# Fitting a minibinder to a charged face of a Methylobacterium lysozyme

The site on this lysozyme, from an unclassified Methylobacterium, mixes lysines and arginines with exposed aromatic and aliphatic side chains. A binder has to cover the greasy parts without leaving nearby charges stripped of water and unpaired. All structures and binding changes here are computed predictions, not experimental observations.

Target sequence, possibly a single domain: MQTSRSGILFIACREALVLTAYADGPHPSIGFGSNNPKLKVGDKITAKAAFDLLKDDIAKRESVLNKALKVPVTQQVWDACMSLHFNTGSRYIWDVVKLINAGDIEGAANLFPECDRNLAGEQKTGLHKRRLLEQTMFRSGEYGALDPIPYWPGDPRTTRMQQYYVQEGDLDV

Starting 68-residue binder: VITREDVEILDELVDRLFLEGDDEFAEFDPTDEESLTKIFEAISPHFPGYDDKDETIAALRRYFRIGR

Modelled complex:
């Protein structure tokens, strides 16, 4: 199964766009939260390249989720799980998948608000708000606003947030 | 003892293991010691900080319980 266009844009809006690499944890980050050991602070990419990286990162996580889910799911359930998986890595997705595989779809939806801690174990209001949006998408298929995307010219700590309006061809192969 | 910086490294290693792994983790259960042992066996040969099985399993249990 693949993430829908709306699901990709949901993730893009929640991750925000950064076009200049900045210091972020063990490795610099760029685009929609992409990182690698070869990336250097100050490296630049285009918006199209950032979307290409996002699709590549999503595709890797799709491979994992396709193996883990043993039952059919709706597109909105898939897209919500993908957003959680993209944001939190391996920490929360397995509890959600376990409930889905057991046929407990409402139980899986109920877990999303609980998946709101950072790696230090601290509850974060921004994570909780994202989990509630994902829960709404999971339950009702309501994606909310998918354009414009929050945009930072560089390091979010030192630059001013702007808006990126999705262009024709941004999600093309 | 695993510090905040060590938790960030563990998070990256675990996530990469699932993203790059084959079907080995298709039936993963974070509450199951056998599942956690598979993670330990995959990472311990390459990362000296994770060479003690009991310590690493305890760290993985804490890691998967963050936010619970």
């Amino acid at each position: 199964m693949q993430t829908s266009r709306s699901g990709i844009l949901f993730i893009a809006c929640r991750e925000a766009l950064v076009l200049t690499a900045y210091a972020d944890g063990p490795h610099p980050s760029i685009g929609f939260g992409s990182n690698n050991p070869k990336l250097k602070v100050g490296d630049k990419i285009t918006a199209k390249a950032a979307f290409d990286l996002l699709k590549d990162d999503i595709a890797k996580r799709e491979s994992v989720l396709n193996k883990a889910l043993k039952v059919p799911v709706t597109q909105q359930v898939w897209d919500a799980c993908m957003s959680l998986h993209f944001n939190t890595g391996s920490r929360y997705i397995w509890d959600v998948v376990k409930l889905i595989n057991a046929g407990d779809i409402e139980g899986a939806a109920n877990l999303f608000p609980e998946c709101d801690r950072n790696l230090a174990g601290e509850q974060k209001t921004g994570l909780h708000k994202r989990r509630l949006l994902e829960q709404t998408m999971f339950r009702s298929g309501e994606y909310g606003a998918l354009d414009p995307i929050p945009y930072w010219p560089g390091d979010p700590r030192t630059t001013r947030m702007q808006q990126y309006y999705v262009q024709e061809g941004d999600l093309d192969v | 003892v695993i510090t905040r910086e060590d938790v960030e490294i563990l998070d990256e290693l675990v996530d990469r293991l699932f993203l790059e792994g084959d079907d080995e983790f298709a039936e993963f259960d974070p509450t199951d010691e056998e599942s956690l042992t598979k993670i330990f066996e995959a990472i311990s040969p390459h990362f000296p900080g994770y060479d003690d099985k009991d310590e690493t399993i305890a760290a993985l249990r804490r890691y998967f319980r963050i936010g619970r």

The binder's first helix runs past the target's Leu119, Ser90 and Arg61. The following loop meets the target's Lys67, Trp94 and Lys98, while the binder's C-terminal end lies by Arg91, Tyr92 and Asp95. Each candidate is made from, and compared with, the best design so far. Mutated residues always belong to the binder.

## V14S + F28Y

Val14 grazes the target's Ser90, and Phe28 rests against its Trp94. Predicted binding is sharply reduced, and no reliable pose emerges. Both mutations add a hydroxyl to a nonpolar position, which may be costly if it is buried.

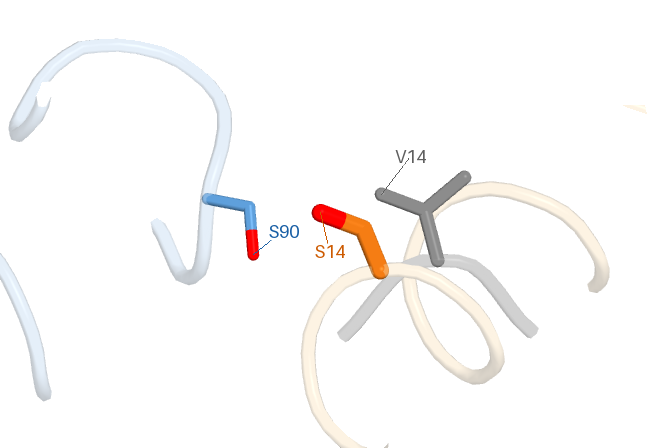
V14S near the target's Ser90, overlaid on the earlier pose, with the old side chain gray, the new one orange and target residues blue. In every panel, a dashed line is a polar contact in that particular model; some don't hold up in repeat predictions, and the text doesn't count them.

## R4L + D22P

Arg4 has no steady partner, and Asp22 only brushes the target's Lys67. The pair is predicted to be helpful and is carried forward. Leu4 now lies against the target's Leu119 and Ala120, plausibly extending a hydrophobic patch. Pro22 makes no lasting contact but may stiffen its loop, so either could contribute.

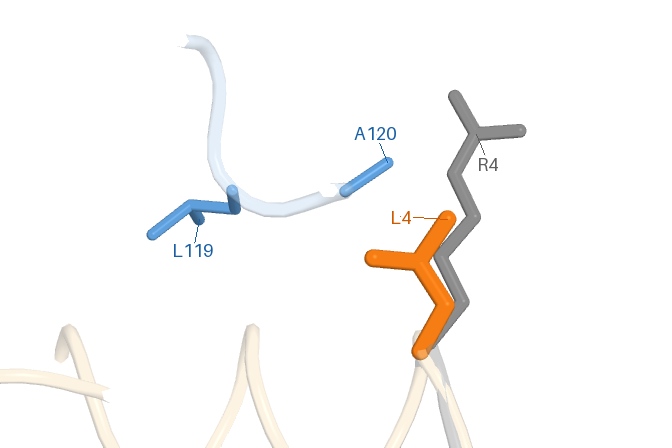
R4L beside the target's Leu119 and Ala120.

## P30L + Y63M

Pro30 sits on the target's Trp94, while Tyr63 spans its Arg91 and Leu119. Computed binding goes down. Leu30 still reaches Trp94, but Met63 hardly touches Arg91 and leaves Leu119. Despite gains elsewhere, the binder loses its Phe28 packing, the Asp15 hydrogen bond and the Arg68 salt bridge. A flexible methionine may substitute poorly for a broad ring.

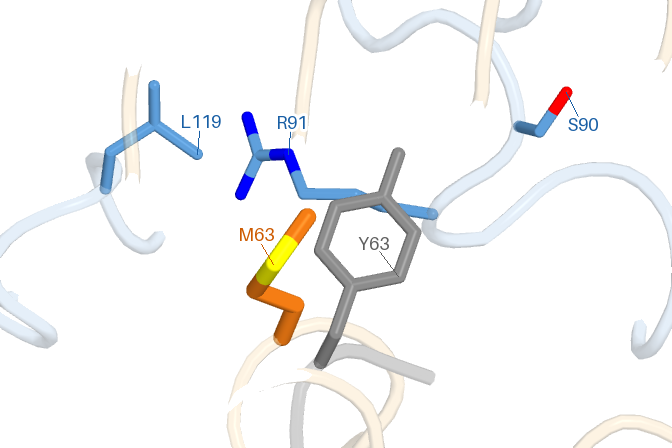
Y63M with the target's Ser90, Arg91 and Leu119.

## V7F + L19Y

Val7 touches the target's Leu119, and Leu19 lies along its Lys60 and Arg61. These mutations are expected to reduce affinity greatly, and the binder's placement becomes uncertain. One or both aromatic rings may be too bulky here.

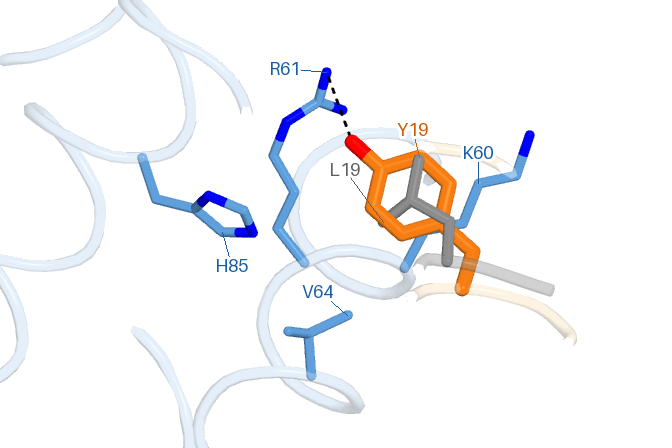
L19Y among the target's Lys60, Arg61, Val64 and His85.

## D15E + E27S

Asp15 forms a salt bridge with the target's Arg61 and a hydrogen bond to its Ser90; Glu27 barely reaches the target's Lys70. The combination is predicted to be harmful. Glu15 keeps both interactions and adds the target's Gly89, Ser27 makes only glancing contacts, and the binder's Phe28 leaves Trp94. The longer acid may shift the helix, or the loop may miss its negative charge.

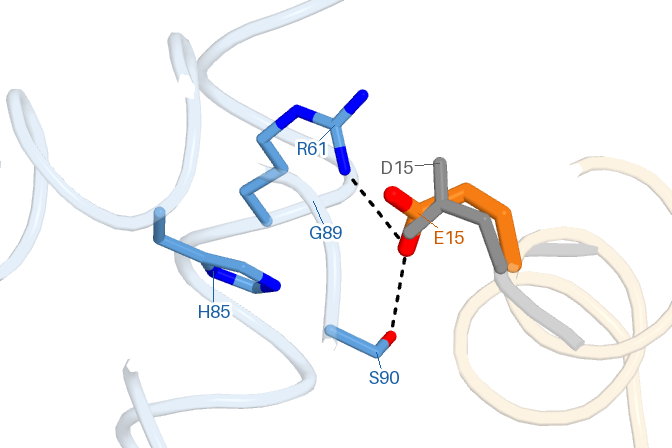
D15E with the target's Arg61, His85, Gly89 and Ser90.

## F18S + F64H

Both phenylalanines press against the target's Ser90 and Trp94. Replacing them is predicted to destabilize the complex severely. Ser18 scarcely reaches the surface, and His64 leaves Trp94, although it touches Arg91 and hydrogen-bonds to the Ser90 backbone. The binder's Pro30 also leaves Trp94, and Asp15 loses its hydrogen bond. The new contacts probably cannot repay the lost nonpolar cover.

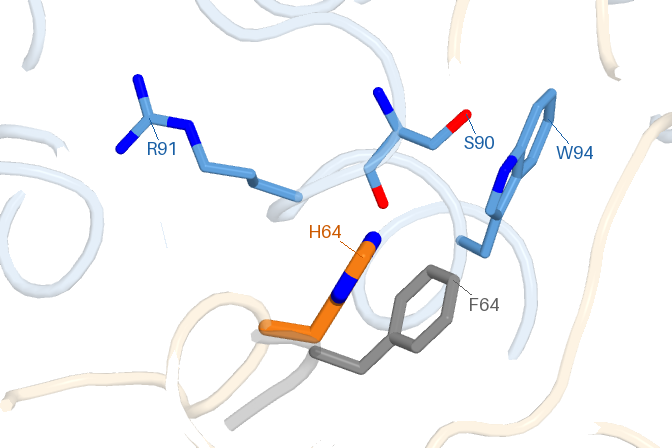
F64H beside the target's Ser90, Arg91 and Trp94.

## L4Y + V14E

Leu4 covers the target's Leu119 and Ala120, while Val14 lies at the edge of its Ser90. Computed binding goes down steeply, with no dependable pose. Tyrosine may overfill the patch, or glutamate may put a charge in a sheltered position.

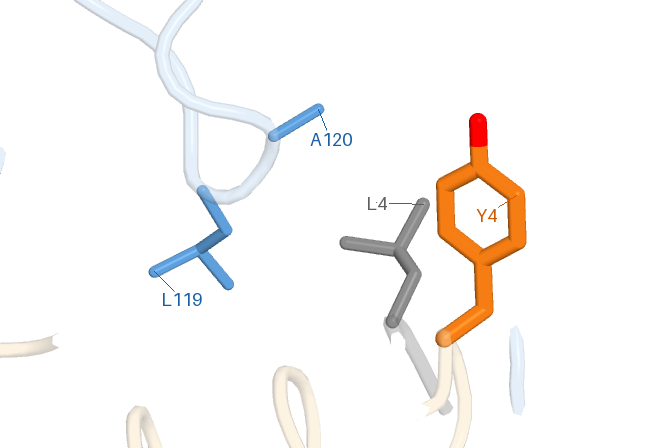
L4Y near the target's Leu119 and Ala120, overlaid on the earlier pose.

## D15N + A26E

Asp15 links the target's Arg61 and Ser90, and Ala26 sits against its Lys67. Predicted binding is greatly reduced, and the docking is unresolved. Asparagine cannot form a salt bridge, which is one likely cost. Glu26 might also crowd Lys67 despite their opposite charges.

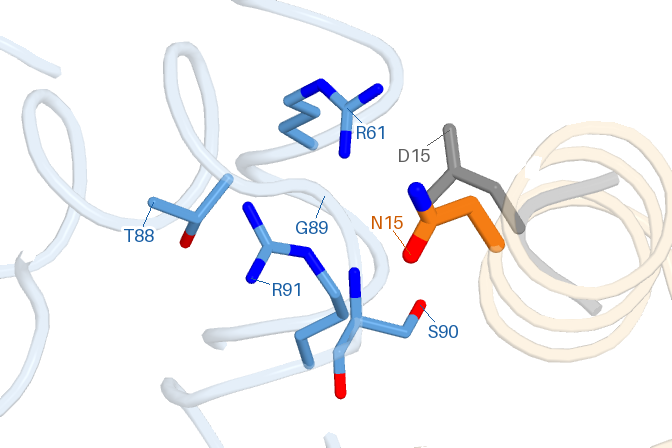
D15N near the target's Arg61 and Thr88 to Arg91, overlaid on the earlier pose.

## V14L + Y63D

Val14 has only a light contact with the target's Ser90, whereas Tyr63 lies across its Arg91 and Leu119. The pair is predicted to be very harmful and yields no trustworthy pose. Aspartate cannot replace the ring's packing surface, and leucine may not fit the space that valine occupies.

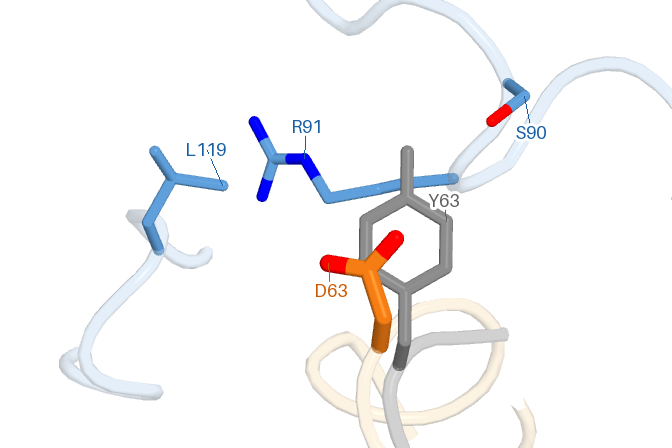
Y63D with the target's Ser90, Arg91 and Leu119.

## F25G + F28A

Phe25 skims the target's Trp94, and Phe28 packs against it. Removing both rings is expected to reduce affinity substantially, leaving the pose undefined. Besides uncovering the tryptophan, these mutations may loosen the loop that presents several other contacts.

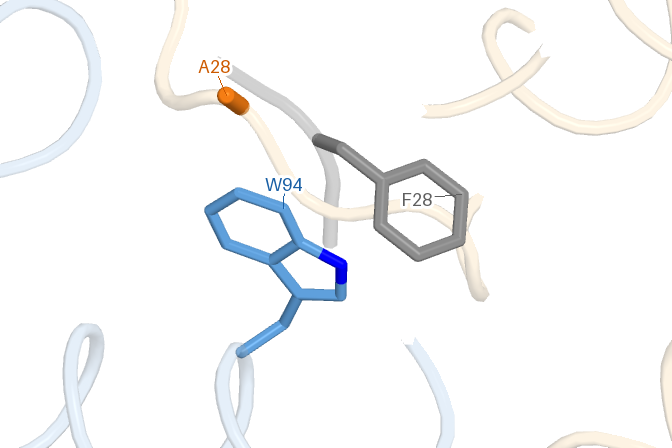
F28A beside the target's Trp94.

## Y63S + I66R

Tyr63 covers the target's Arg91 and Leu119. Ile66 touches the target's Arg117 and makes a backbone hydrogen bond with its Tyr92. Computed binding goes down markedly, and no convincing arrangement is found. Serine gives up the ring, and arginine may be repelled by the target's nearby arginines.

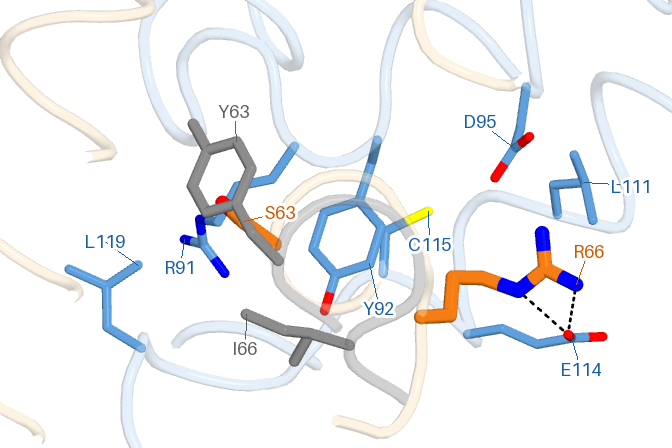
I66R and Y63S amid target residues including Arg91, Tyr92, Asp95 and Leu119.

## E8M + Y63E

Glu8 just reaches the target's Leu119, which Tyr63 contacts along with Arg91. This candidate is predicted to destabilize the complex strongly. Met8 packs onto Leu119, while Glu63 retains only Arg91, without a salt bridge. Every replacement of Tyr63 has accompanied a loss, which suggests that the ring matters, though none was made alone.

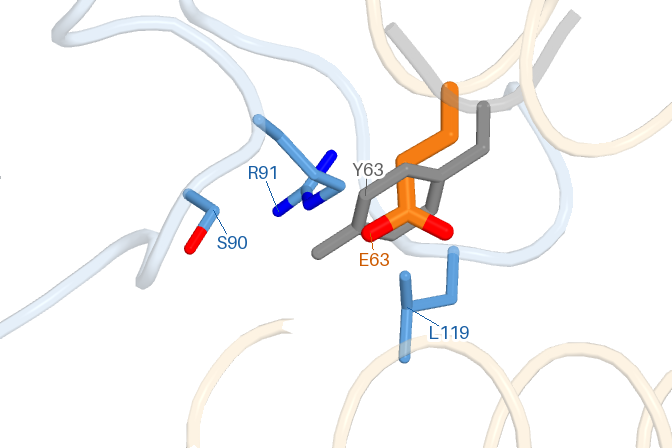
Y63E with the target's Ser90, Arg91 and Leu119.

## E12R + E27D

Glu12 now only grazes the target's His27, and Glu27 remains at the fringe of its Lys70. Predicted binding is greatly improved, and both mutations are carried forward. Arg12 lies against the target's Pro26, and Asp27 forms a salt bridge with Lys70. The binder's Asp15 gains a hydrogen bond to the Ser90 backbone, and Pro22 settles onto the target's Ser63 and Val64, although the binder's Arg68 loses its salt bridge to Asp95. The helix and loop appear to seat more closely, but the two mutations' contributions cannot be separated.

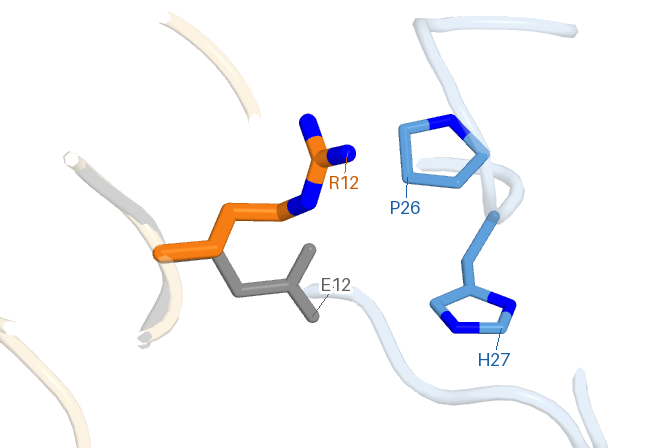
E12R beside the target's Pro26 and His27.

## T31D + G67L

Thr31 hydrogen-bonds to the target's Lys98, and Gly67 barely meets its Glu114. The pair is predicted to be harmful. Asp31 gains a salt bridge to Lys98 but sits close to the target's Asp95, where repulsion may offset it. Leu67 touches the target's Arg117, while the binder's Tyr63 slips off Leu119.

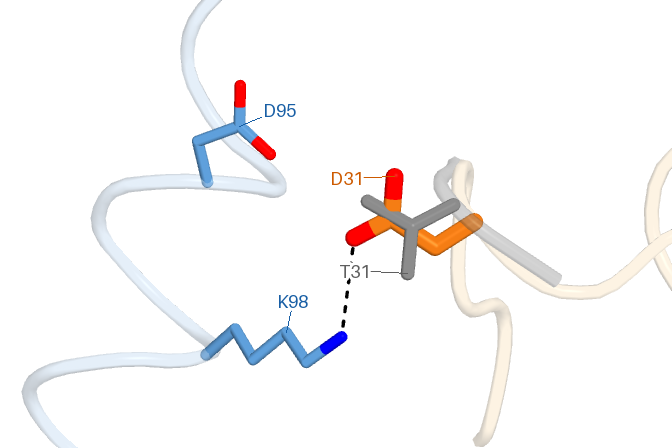
T31D with the target's Asp95 and Lys98.

## V7L + G67L

Val7 rests on the target's Leu119, and Gly67 is at the margin of its Glu114. Computed binding goes down sharply. Leu7 hardly touches Leu119, while Leu67 packs against the target's Tyr92, Glu114 and Cys115. The binder's Ile66 moves from Tyr92 to Leu119 and Arg68 regains Asp95, but Phe64 leaves Arg91 and Asp15 loses its bond to the Ser90 backbone. The added bulk seems to displace existing contacts.

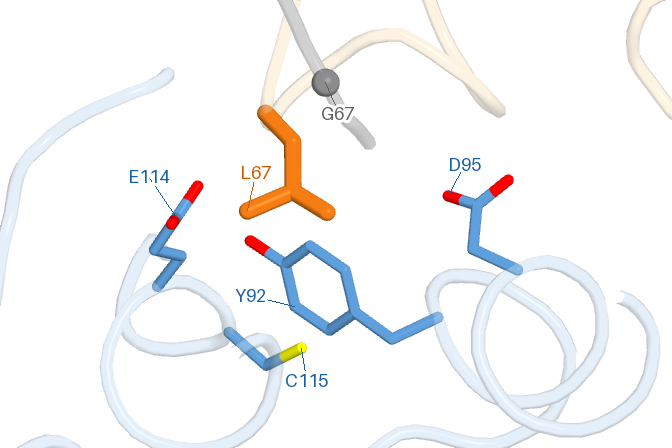
G67L with the target's Tyr92, Asp95, Glu114 and Cys115, the old binder overlaid on the new pose.

## K53E + G67L

Lys53, in the third helix, has no steady target contact, and Gly67 has only its faint one with the target's Glu114. The mutations are expected to reduce affinity considerably. Neither new residue holds on to the target, yet the binder's Pro22 packing and the Asp15 bond to the Ser90 backbone disappear. The contacts do not explain why. Leu67 lands differently in each of its unfavorable pairings, so glycine's backbone freedom may be what matters.

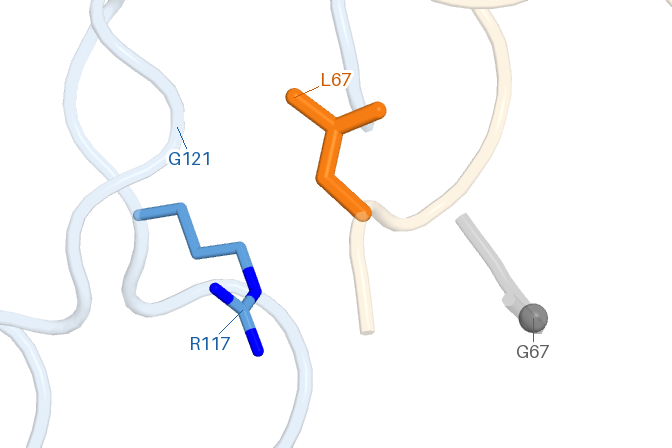
G67L near the target's Arg117 and Gly121, the old binder overlaid on the new pose.

## The design with R4L + E12R + D22P + E27D

The best design overall carries these four mutations. Its predicted binding is greatly improved over the start, and its interface is modelled with confidence.

Final sequence: VITLEDVEILDRLVDRLFLEGPDEFADFDPTDEESLTKIFEAISPHFPGYDDKDETIAALRRYFRIGR

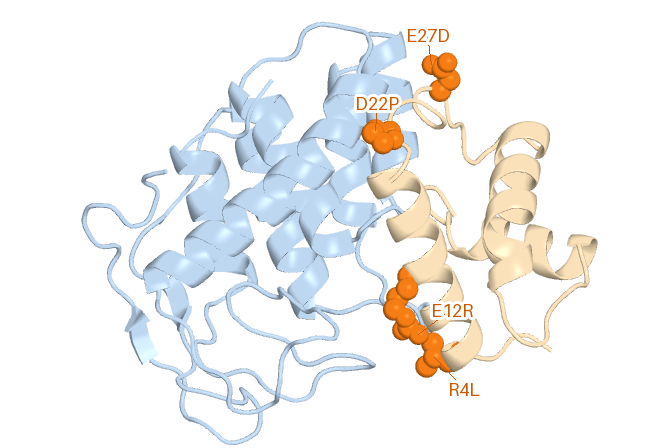
The final complex, with the target pale blue, the binder pale orange and the mutated side chains as orange spheres.

## What this target wants from a binder

The predictions favor nonpolar cover in two places. The target's Leu119 and Ala120 suit compact aliphatic residues, here Leu4 and Val7. Its Trp94 and Arg91 suit rings, supplied by Phe18, Phe28, Pro30, Tyr63 and Phe64. Beside these, the binder's Ile66 fills the surface formed by Tyr92, Asp95, Leu111 and Cys115.

The target's positive charges are best met by well-placed aspartates: Asp15 for Arg61, Asp23 for Lys67, Asp27 for Lys70 and Asp29 for Lys98. Asp15 also hydrogen-bonds to Ser90. The binder's Arg12, Leu19 and Pro22 add packing along the target's Pro26, Lys60, Arg61, Ser63 and Val64.

Because mutations came in pairs, the cautions for individual positions are inferences. The predictions argue against removing the binder's aromatic rings, enlarging Val7, Leu19 or Gly67, replacing Val14 or Asp15, and putting an acid next to the target's Asp95. They favor new contacts that leave the existing network in place.